Side-chain replacements in a minibinder against a YdaS family protein

The surface that the binder covers on its target, a YdaS family helix-turn-helix protein from Arsenophonus, is made of helical segments and adjoining loops. It is largely polar, with a tryptophan and a proline set among glutamines, serines and positively charged side chains.

Target sequence: MERQTKEKIMSRYTQAEIANYFGCKQQSVAQWLSRSIPSQRVIPLCEMLKWNITPHELRPDIYPNPTDGIPADKQNTI

Starting minibinder, 78 residues: SITDDEAQLLFEEFIDDVDRNMGTGTTKVVKKLAKLVGSAKKAKKLVAKAVKLVKNDDNNNEEWDSLYESFKTVIKSA

Predicted starting complex, target first:
């Protein structure tokens, strides 16, 4: 995971808090941050962070365009 | 063939199964994994490593990554 993306996530929540949200081990979250997040967890993480992180930032290989995976209402600041 | 995303999700489920069963014994986890990978020997080896890591409850990312790579190799070769 890109350093800037990791820093954005960690500015809001600890690894332990993210793990509690997903009901998994903290070390699994550490692995996401050091390697990559599984595709099925991308959208739930974006939702947790209230779309302050995009699917493109988490998995640019799956979401190649900056707005891919973002709900239409989140792409426009309402 | 199994993808890296599928392997990572299977690994996370495997770790959660080990964690839930450590107090009562991991025989069920070994049997479940043995069916998945087609080898009781490989399944026992992976479960033993996982019990050791989950039991220690420290932030050992290198050992977690090593276990994940071993797990991924075994399930992709099954």
């Amino acid at each position: 995971m890109e350093r800037q993306t990791k820093e954005k996530i960690m500015s809001r929540y600890t690894q332990a808090e993210i793990a509690n949200y997903f009901g998994c081990k903290q070390q699994s979250v550490a692995q996401w941050l050091s390697r990559s997040i599984p595709s099925q967890r991308v959208i739930p993480l974006c939702e947790m962070l209230k779309w302050n992180i995009t699917p493109h930032e988490l998995r640019p290989d799956i979401y190649p365009n900056p707005t891919d995976g973002i709900p239409a209402d989140k792409q426009n600041t309402i | 063939s199994i993808t890296d995303d599928e392997a990572q999700l299977l690994f996370e489920e495997f770790i959660d199964d080990v964690d839930r069963n450590m107090g009562t014994g991991t025989t069920k986890v070994v049997k479940k994994l043995a069916k998945l990978v087609g080898s009781a020997k490989k399944a026992k080896k992976l479960v033993a490593k996982a019990v050791k890591l989950v039991k220690n409850d420290d932030n050992n990312n290198e050992e977690w990554d090593s276990l994940y790579e071993s797990f991924k190799t075994v399930i992709k070769s099954a």

The binder's helix 1 lies along the target's S28, W32 and the stretch from S36 to R41, while helix 4 meets the target's K25, Q27, Q31 and R35. All structures and changes in binding described here come from computation, with no experimental measurement. Each trial makes one replacement in the working design, the best binder so far, and is compared with it.

1. K to F at position 72. In the binder's helix 4, K72 sits close to the target's R35, one positive charge beside another. The replacement is predicted to impair binding. The variant has no reliable placement on the target, so the contacts of F72 are unknown. Removing an apparent repulsion is not enough here, perhaps because an aromatic ring suits this charged neighborhood poorly.

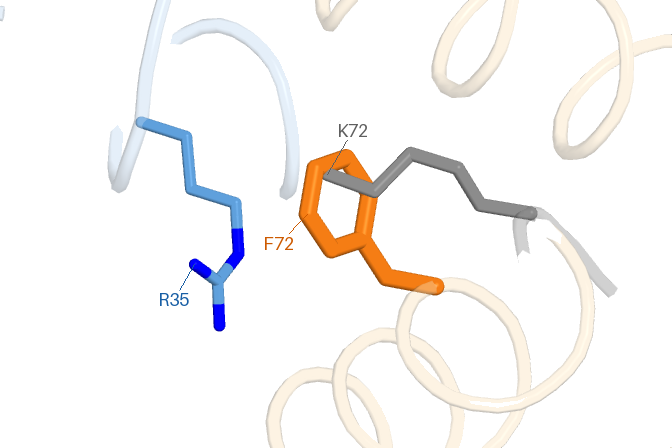
K to F at position 72, with the old side chain in gray, the new one in orange and the target's R35 in blue. Only one of the repeated predictions is pictured each time, with dashes for its possible hydrogen bonds; the text follows the consensus of the predictions, so the two can differ.

2. Q to E at position 8. The binder's Q8, in helix 1, hydrogen-bonds to the backbone of the target's S36 and rests against P38. Computed binding goes down, and the arrangement of the complex becomes uncertain. Glutamate keeps the shape of glutamine but lacks its amide hydrogens, which probably serve as the donor to the target's backbone.

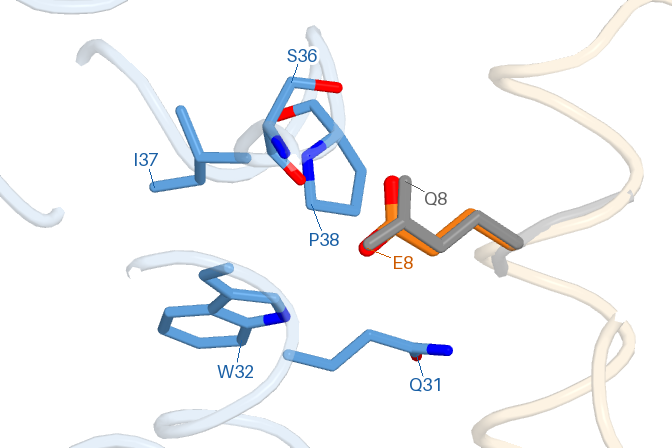
Q to E at position 8, laid onto the earlier design's pose beside the target's W32, S36 and P38.

3. K to R at position 72. This keeps the positive charge that the binder's lysine holds near the target's R35, but spreads it over a larger group. The variant scores below the working design and finds no dependable binding position. Since phenylalanine also fares worse, the site may prefer a slender side chain, though no contact establishes that.

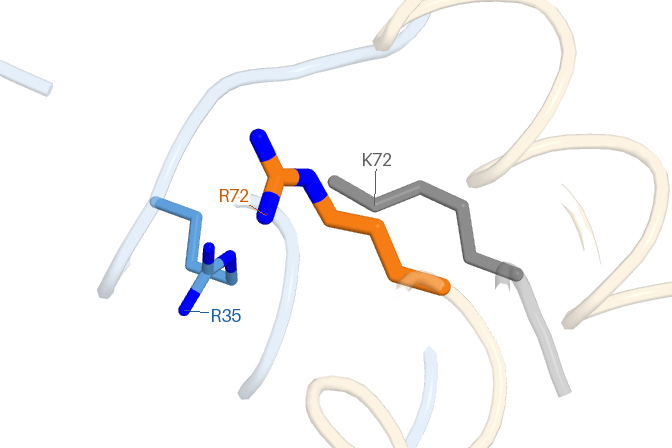
K to R at position 72, next to the target's R35.

4. D to M at position 5. Early in helix 1, the binder's D5 lies against the target's P38 and S39, hydrogen-bonds to the side chain and backbone of S39, and forms a salt bridge with R59. The calculation disfavors methionine and yields no well-defined complex. A nonpolar side chain could still pack here, so the likely cost is the loss of the carboxylate's polar interactions.

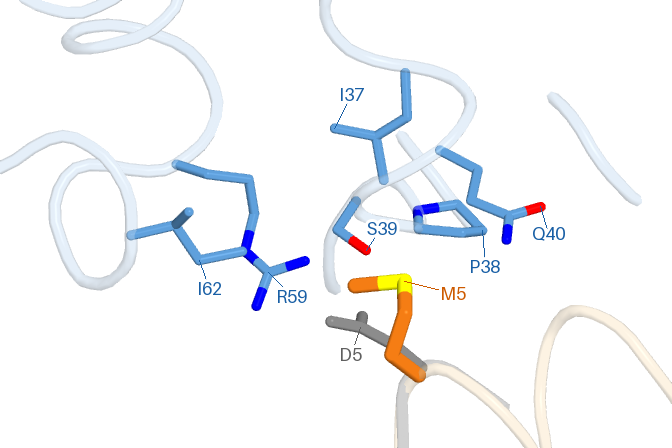
D to M at position 5, overlaid on the earlier pose with the target's P38, S39 and R59.

5. D to W at position 57. D57 belongs to a binder loop and only grazes the target's Q27. Tryptophan is predicted to diminish binding, leaving the binder's position in doubt. So faint a contact does not explain the result. The loop may need a small polar residue to hold its shape, or may have no room for an indole ring.

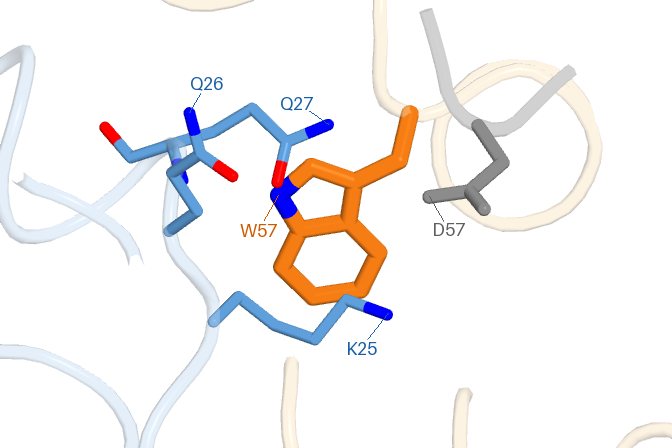
D to W at position 57, set on the earlier pose near the target's K25, Q26 and Q27.

6. E to Q at position 12. From helix 1, the binder's E12 presses against the target's S28 and W32, hydrogen-bonds to W32 and makes a salt bridge with R41. With glutamine, computed binding goes down and no trustworthy complex emerges. The amide is about the same size and can still form hydrogen bonds, which suggests that the negative charge facing R41 matters.

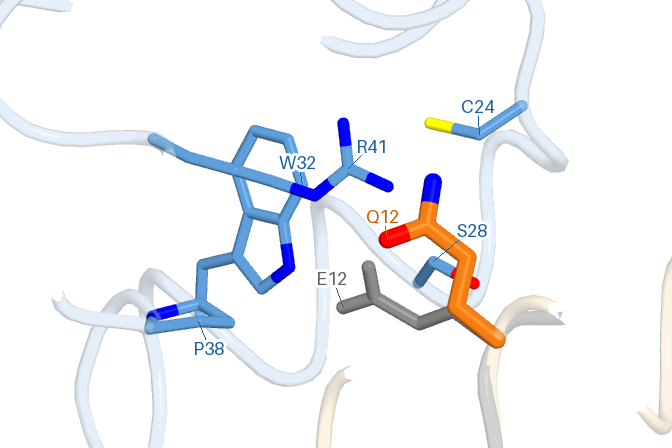
E to Q at position 12, laid onto the earlier pose with the target's S28, W32 and R41.

7. G to T at position 23. The binder's G23 lies in a loop and has no consistent contact with the target. Computed binding is essentially unchanged, and the working design keeps its glycine. T23 likewise makes no lasting contact, which probably accounts for the tolerance. Elsewhere, the binder's I15 settles against the target's K25, to no evident benefit.

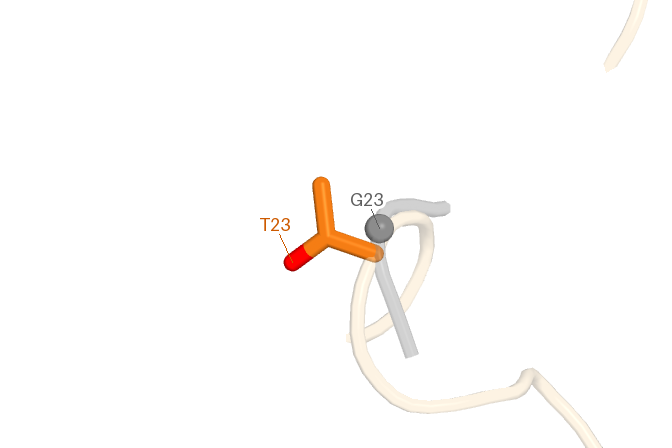
G to T at position 23, with no target residue near enough to draw.

8. L to E at position 9. The binder's L9, in helix 1, leans on the target's P38 and Q40. Glutamate scores below leucine, and the variant cannot be placed with any certainty. Although the target has positive charges nearby, the immediate partners include a proline ring, and a carboxylate would probably give up water there for little in return.

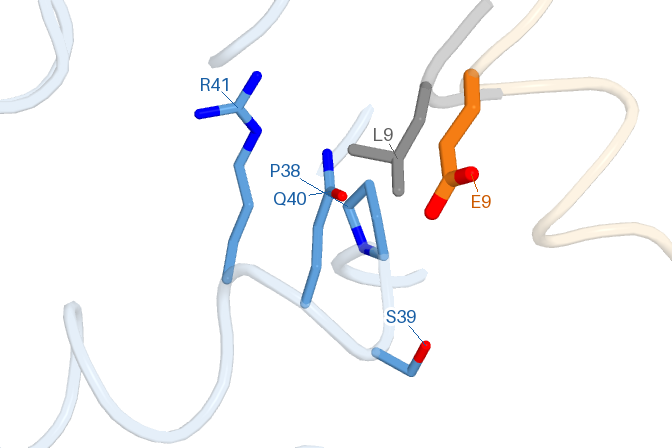
L to E at position 9, beside the target's P38, Q40 and R41.

9. D to Y at position 5. An aromatic ring bearing a hydroxyl takes the place of the binder's aspartate, which touches the target's P38, hydrogen-bonds to S39 and pairs with R59. This is predicted to impair binding, and the new contacts cannot be read reliably. As with methionine, the missing charge is a plausible cause, and the hydroxyl probably reaches too far to reproduce the bonds to S39.

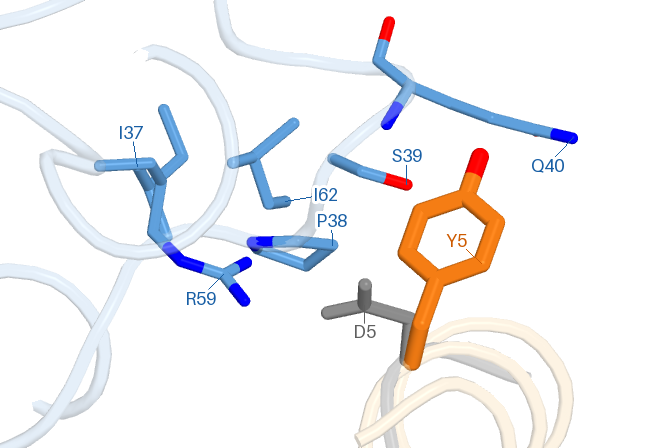
D to Y at position 5, superimposed on the earlier pose near the target's P38, S39 and R59.

10. L to V at position 9. The binder's leucine, packed against the target's P38 and Q40, gives way to a shorter nonpolar residue. The replacement is predicted to boost binding greatly, and the variant becomes the working design. V9 touches the same partners, while the binder's Y68 loses its packing against the target's R35. These contacts do not explain so large a gain, but the compact valine may let helix 1 seat more comfortably.

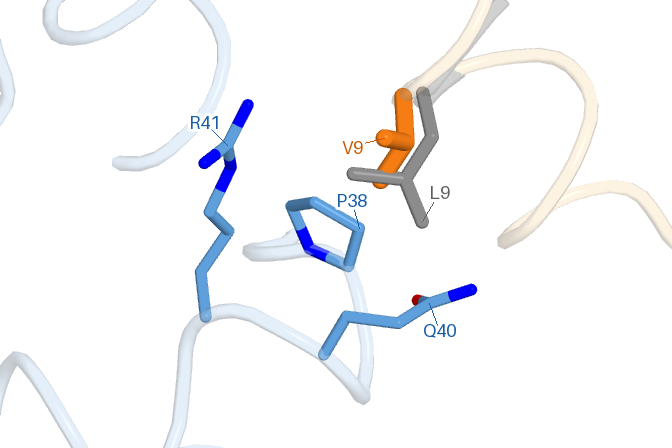
L to V at position 9, with the target's P38, Q40 and R41.

11. V to A at position 74. In the working design, which now carries V9, V74 sits in helix 4 without any persistent contact with the target. Alanine is disfavored by the calculation. A74 does not engage the target either, so the effect is presumably indirect, perhaps through looser packing of helix 4 against the rest of the binder.

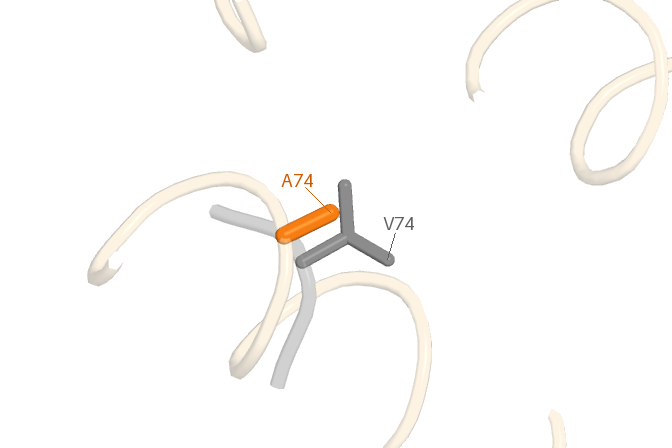
V to A at position 74, where no target residue is close enough to be shown.

12. Q to H at position 8. An imidazole ring replaces the binder's amide that bonds to the backbone of the target's S36 and lies against P38. Computed binding goes down sharply, with no settled arrangement of the two chains. Histidine can donate a hydrogen bond, but its stiffer, bulkier side chain probably cannot present the donor where glutamine does.

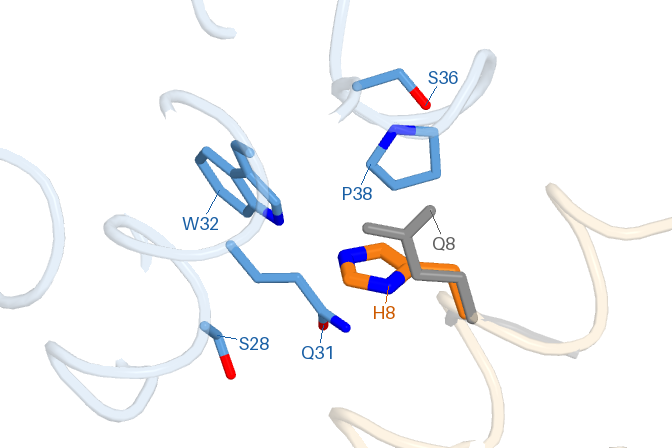
Q to H at position 8, overlaid on the earlier pose by the target's W32, S36 and P38.

13. V to H at position 9. The binder's V9 nestles against the target's P38 and Q40. Histidine scores far below valine, and where the variant would bind is unclear. The ring is both larger and more polar. Taken with the results for leucine and glutamate, this points to a site best filled by a small nonpolar group.

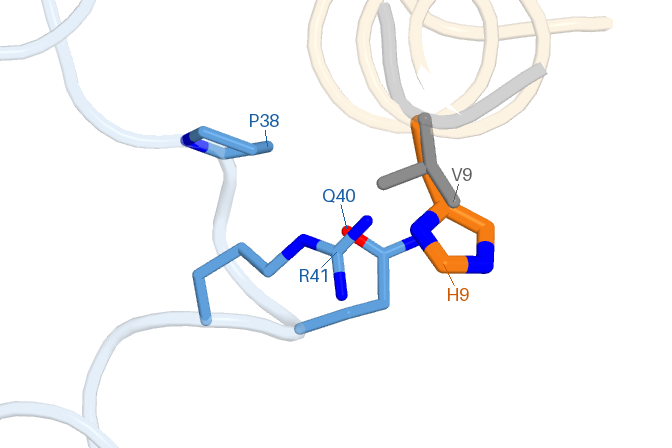
V to H at position 9, set on the earlier pose with the target's P38, Q40 and R41.

14. I to A at position 15. The binder's I15, in helix 1, just brushes the target's K25. Shortening it is predicted to diminish binding. A15 keeps the same marginal contact, so the interface offers no clear explanation. The isoleucine may help support neighboring binder side chains or the packing of its helix.

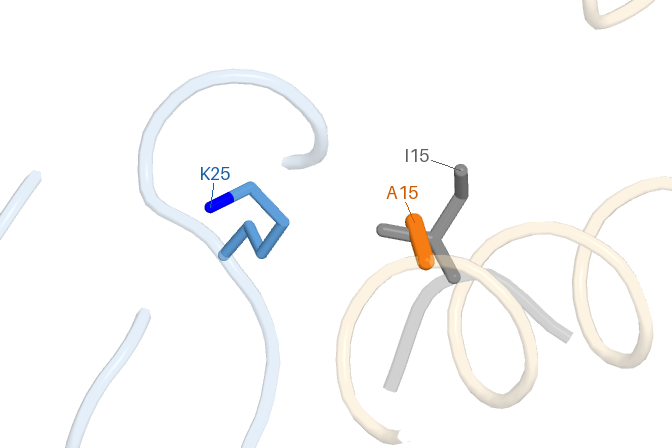
I to A at position 15, near the target's K25.

15. D to L at position 5. In the current working design, D5 rests on the target's P38 and S39 and keeps its salt bridge with R59. The calculation strongly disfavors leucine and gives no dependable picture of the complex. Leucine branches much as aspartate does but is uncharged, which strengthens the inference from methionine and tyrosine that this position needs its carboxylate.

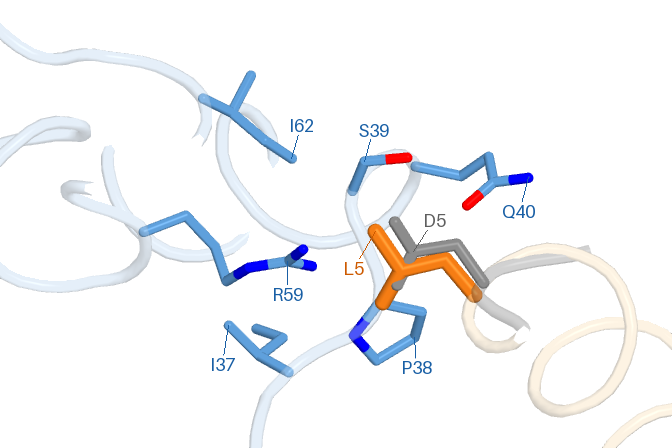
D to L at position 5, laid onto the earlier pose beside the target's P38, S39 and R59.

16. E to V at position 12. The binder's glutamate lies across the target's S28 and W32, accepting a hydrogen bond from W32 and pairing with R41. Valine is predicted to impair binding severely, and the binder's placement becomes unreliable. Valine can make neither polar interaction, and since glutamine is also disfavored, the lost charge is probably at least part of the cause.

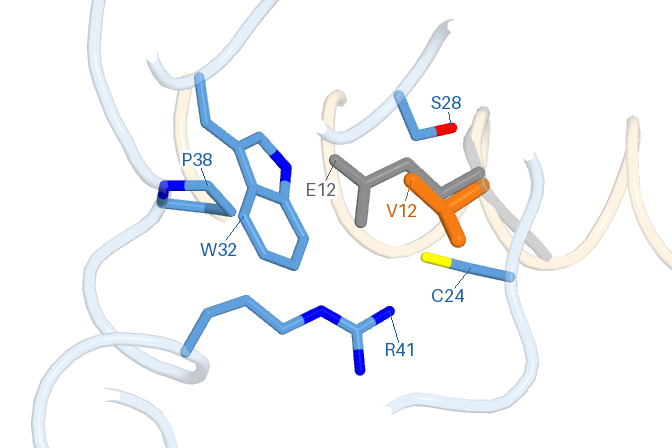
E to V at position 12, superimposed on the earlier pose with the target's S28, W32 and R41.

17. Q to M at position 8. A flexible nonpolar chain of similar length replaces the binder's glutamine, which contacts the target's P38 and hydrogen-bonds to the backbone of S36. The variant scores far below the working design and has no convincing bound position. Methionine could plausibly cover the proline but cannot donate the hydrogen bond. Along with glutamate and histidine, it suggests a need for a precisely placed donor.

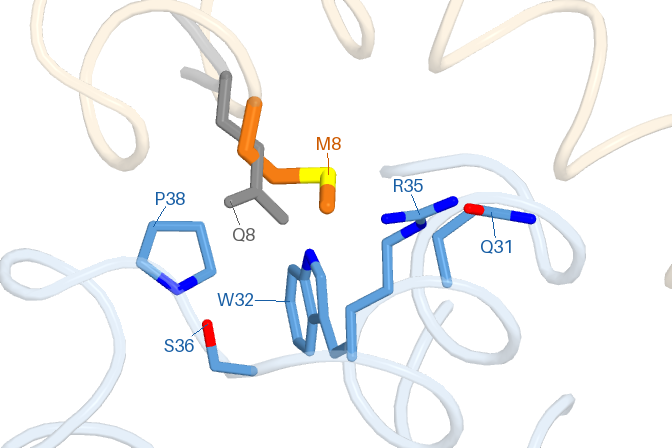
Q to M at position 8, among the target's W32, R35, S36 and P38.

18. E to D at position 6. The binder's E6, in helix 1, makes only glancing contact with the target's Q40. Computed binding goes up, and the replacement joins V9 in the working design. D6 hydrogen-bonds to Q40, probably because the shorter side chain holds the same charge at a better distance. In a binder loop, N60 and the backbone of D57 also gain hydrogen bonds to the target's Q27, so the benefit may not be wholly local.

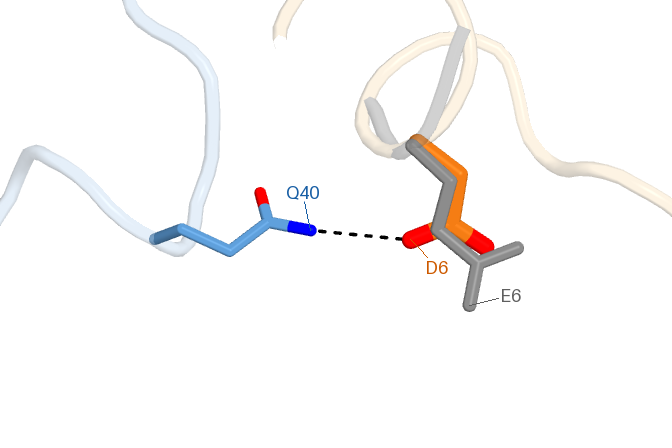
E to D at position 6, beside the target's Q40.

The best design overall carries L to V at position 9 and E to D at position 6. It scores far above the starting design, and its interface is predicted with confidence.

Final sequence: SITDDDAQVLFEEFIDDVDRNMGTGTTKVVKKLAKLVGSAKKAKKLVAKAVKLVKNDDNNNEEWDSLYESFKTVIKSA

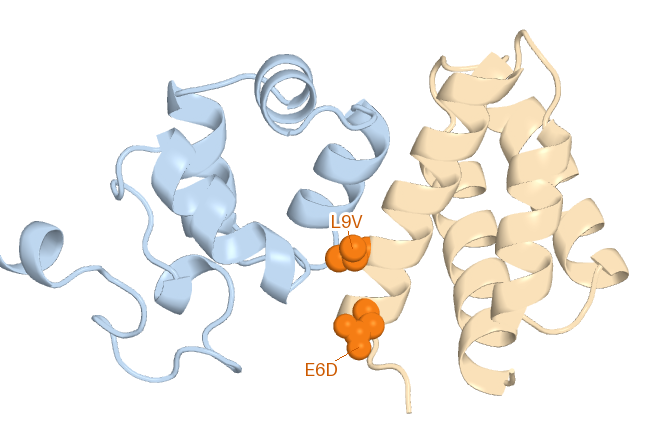
The whole final complex, with the target in pale blue, the binder in pale orange and the side chains that differ from the start as orange spheres.

The predictions favor a binder whose helix 1 matches this polar, positively charged surface closely in both chemistry and size. Position 5 needs an aspartate facing the target's S39 and R59, and position 12 a glutamate facing W32 and R41. Position 8 does best with glutamine, bonded to the backbone of the target's S36. The predicted gains come from shortening a side chain while keeping its character: valine at position 9 against the target's P38 and Q40, and aspartate at position 6 bonded to Q40.

The rest of the modelled interface includes positions that no trial varies, so their preferences are untested. The binder's D19 and E69 form salt bridges with the target's K25 and R35, respectively. The binder's W64 covers the target's K25 and Q27, and its Y68 lies against Q31 and, once more in the final design, R35. Hydrogen bonds link the binder's N60 to the target's Q27, and the binder's D65 to the target's Q31.

On the binder, the predictions argue against removing the charge at positions 5 and 12, giving up the amide at position 8, or putting a charged or bulky residue at position 9. They also favor keeping I15, D57, K72 and V74 over the alternatives tried, even though their contacts with the target look slight, absent or unfavorable.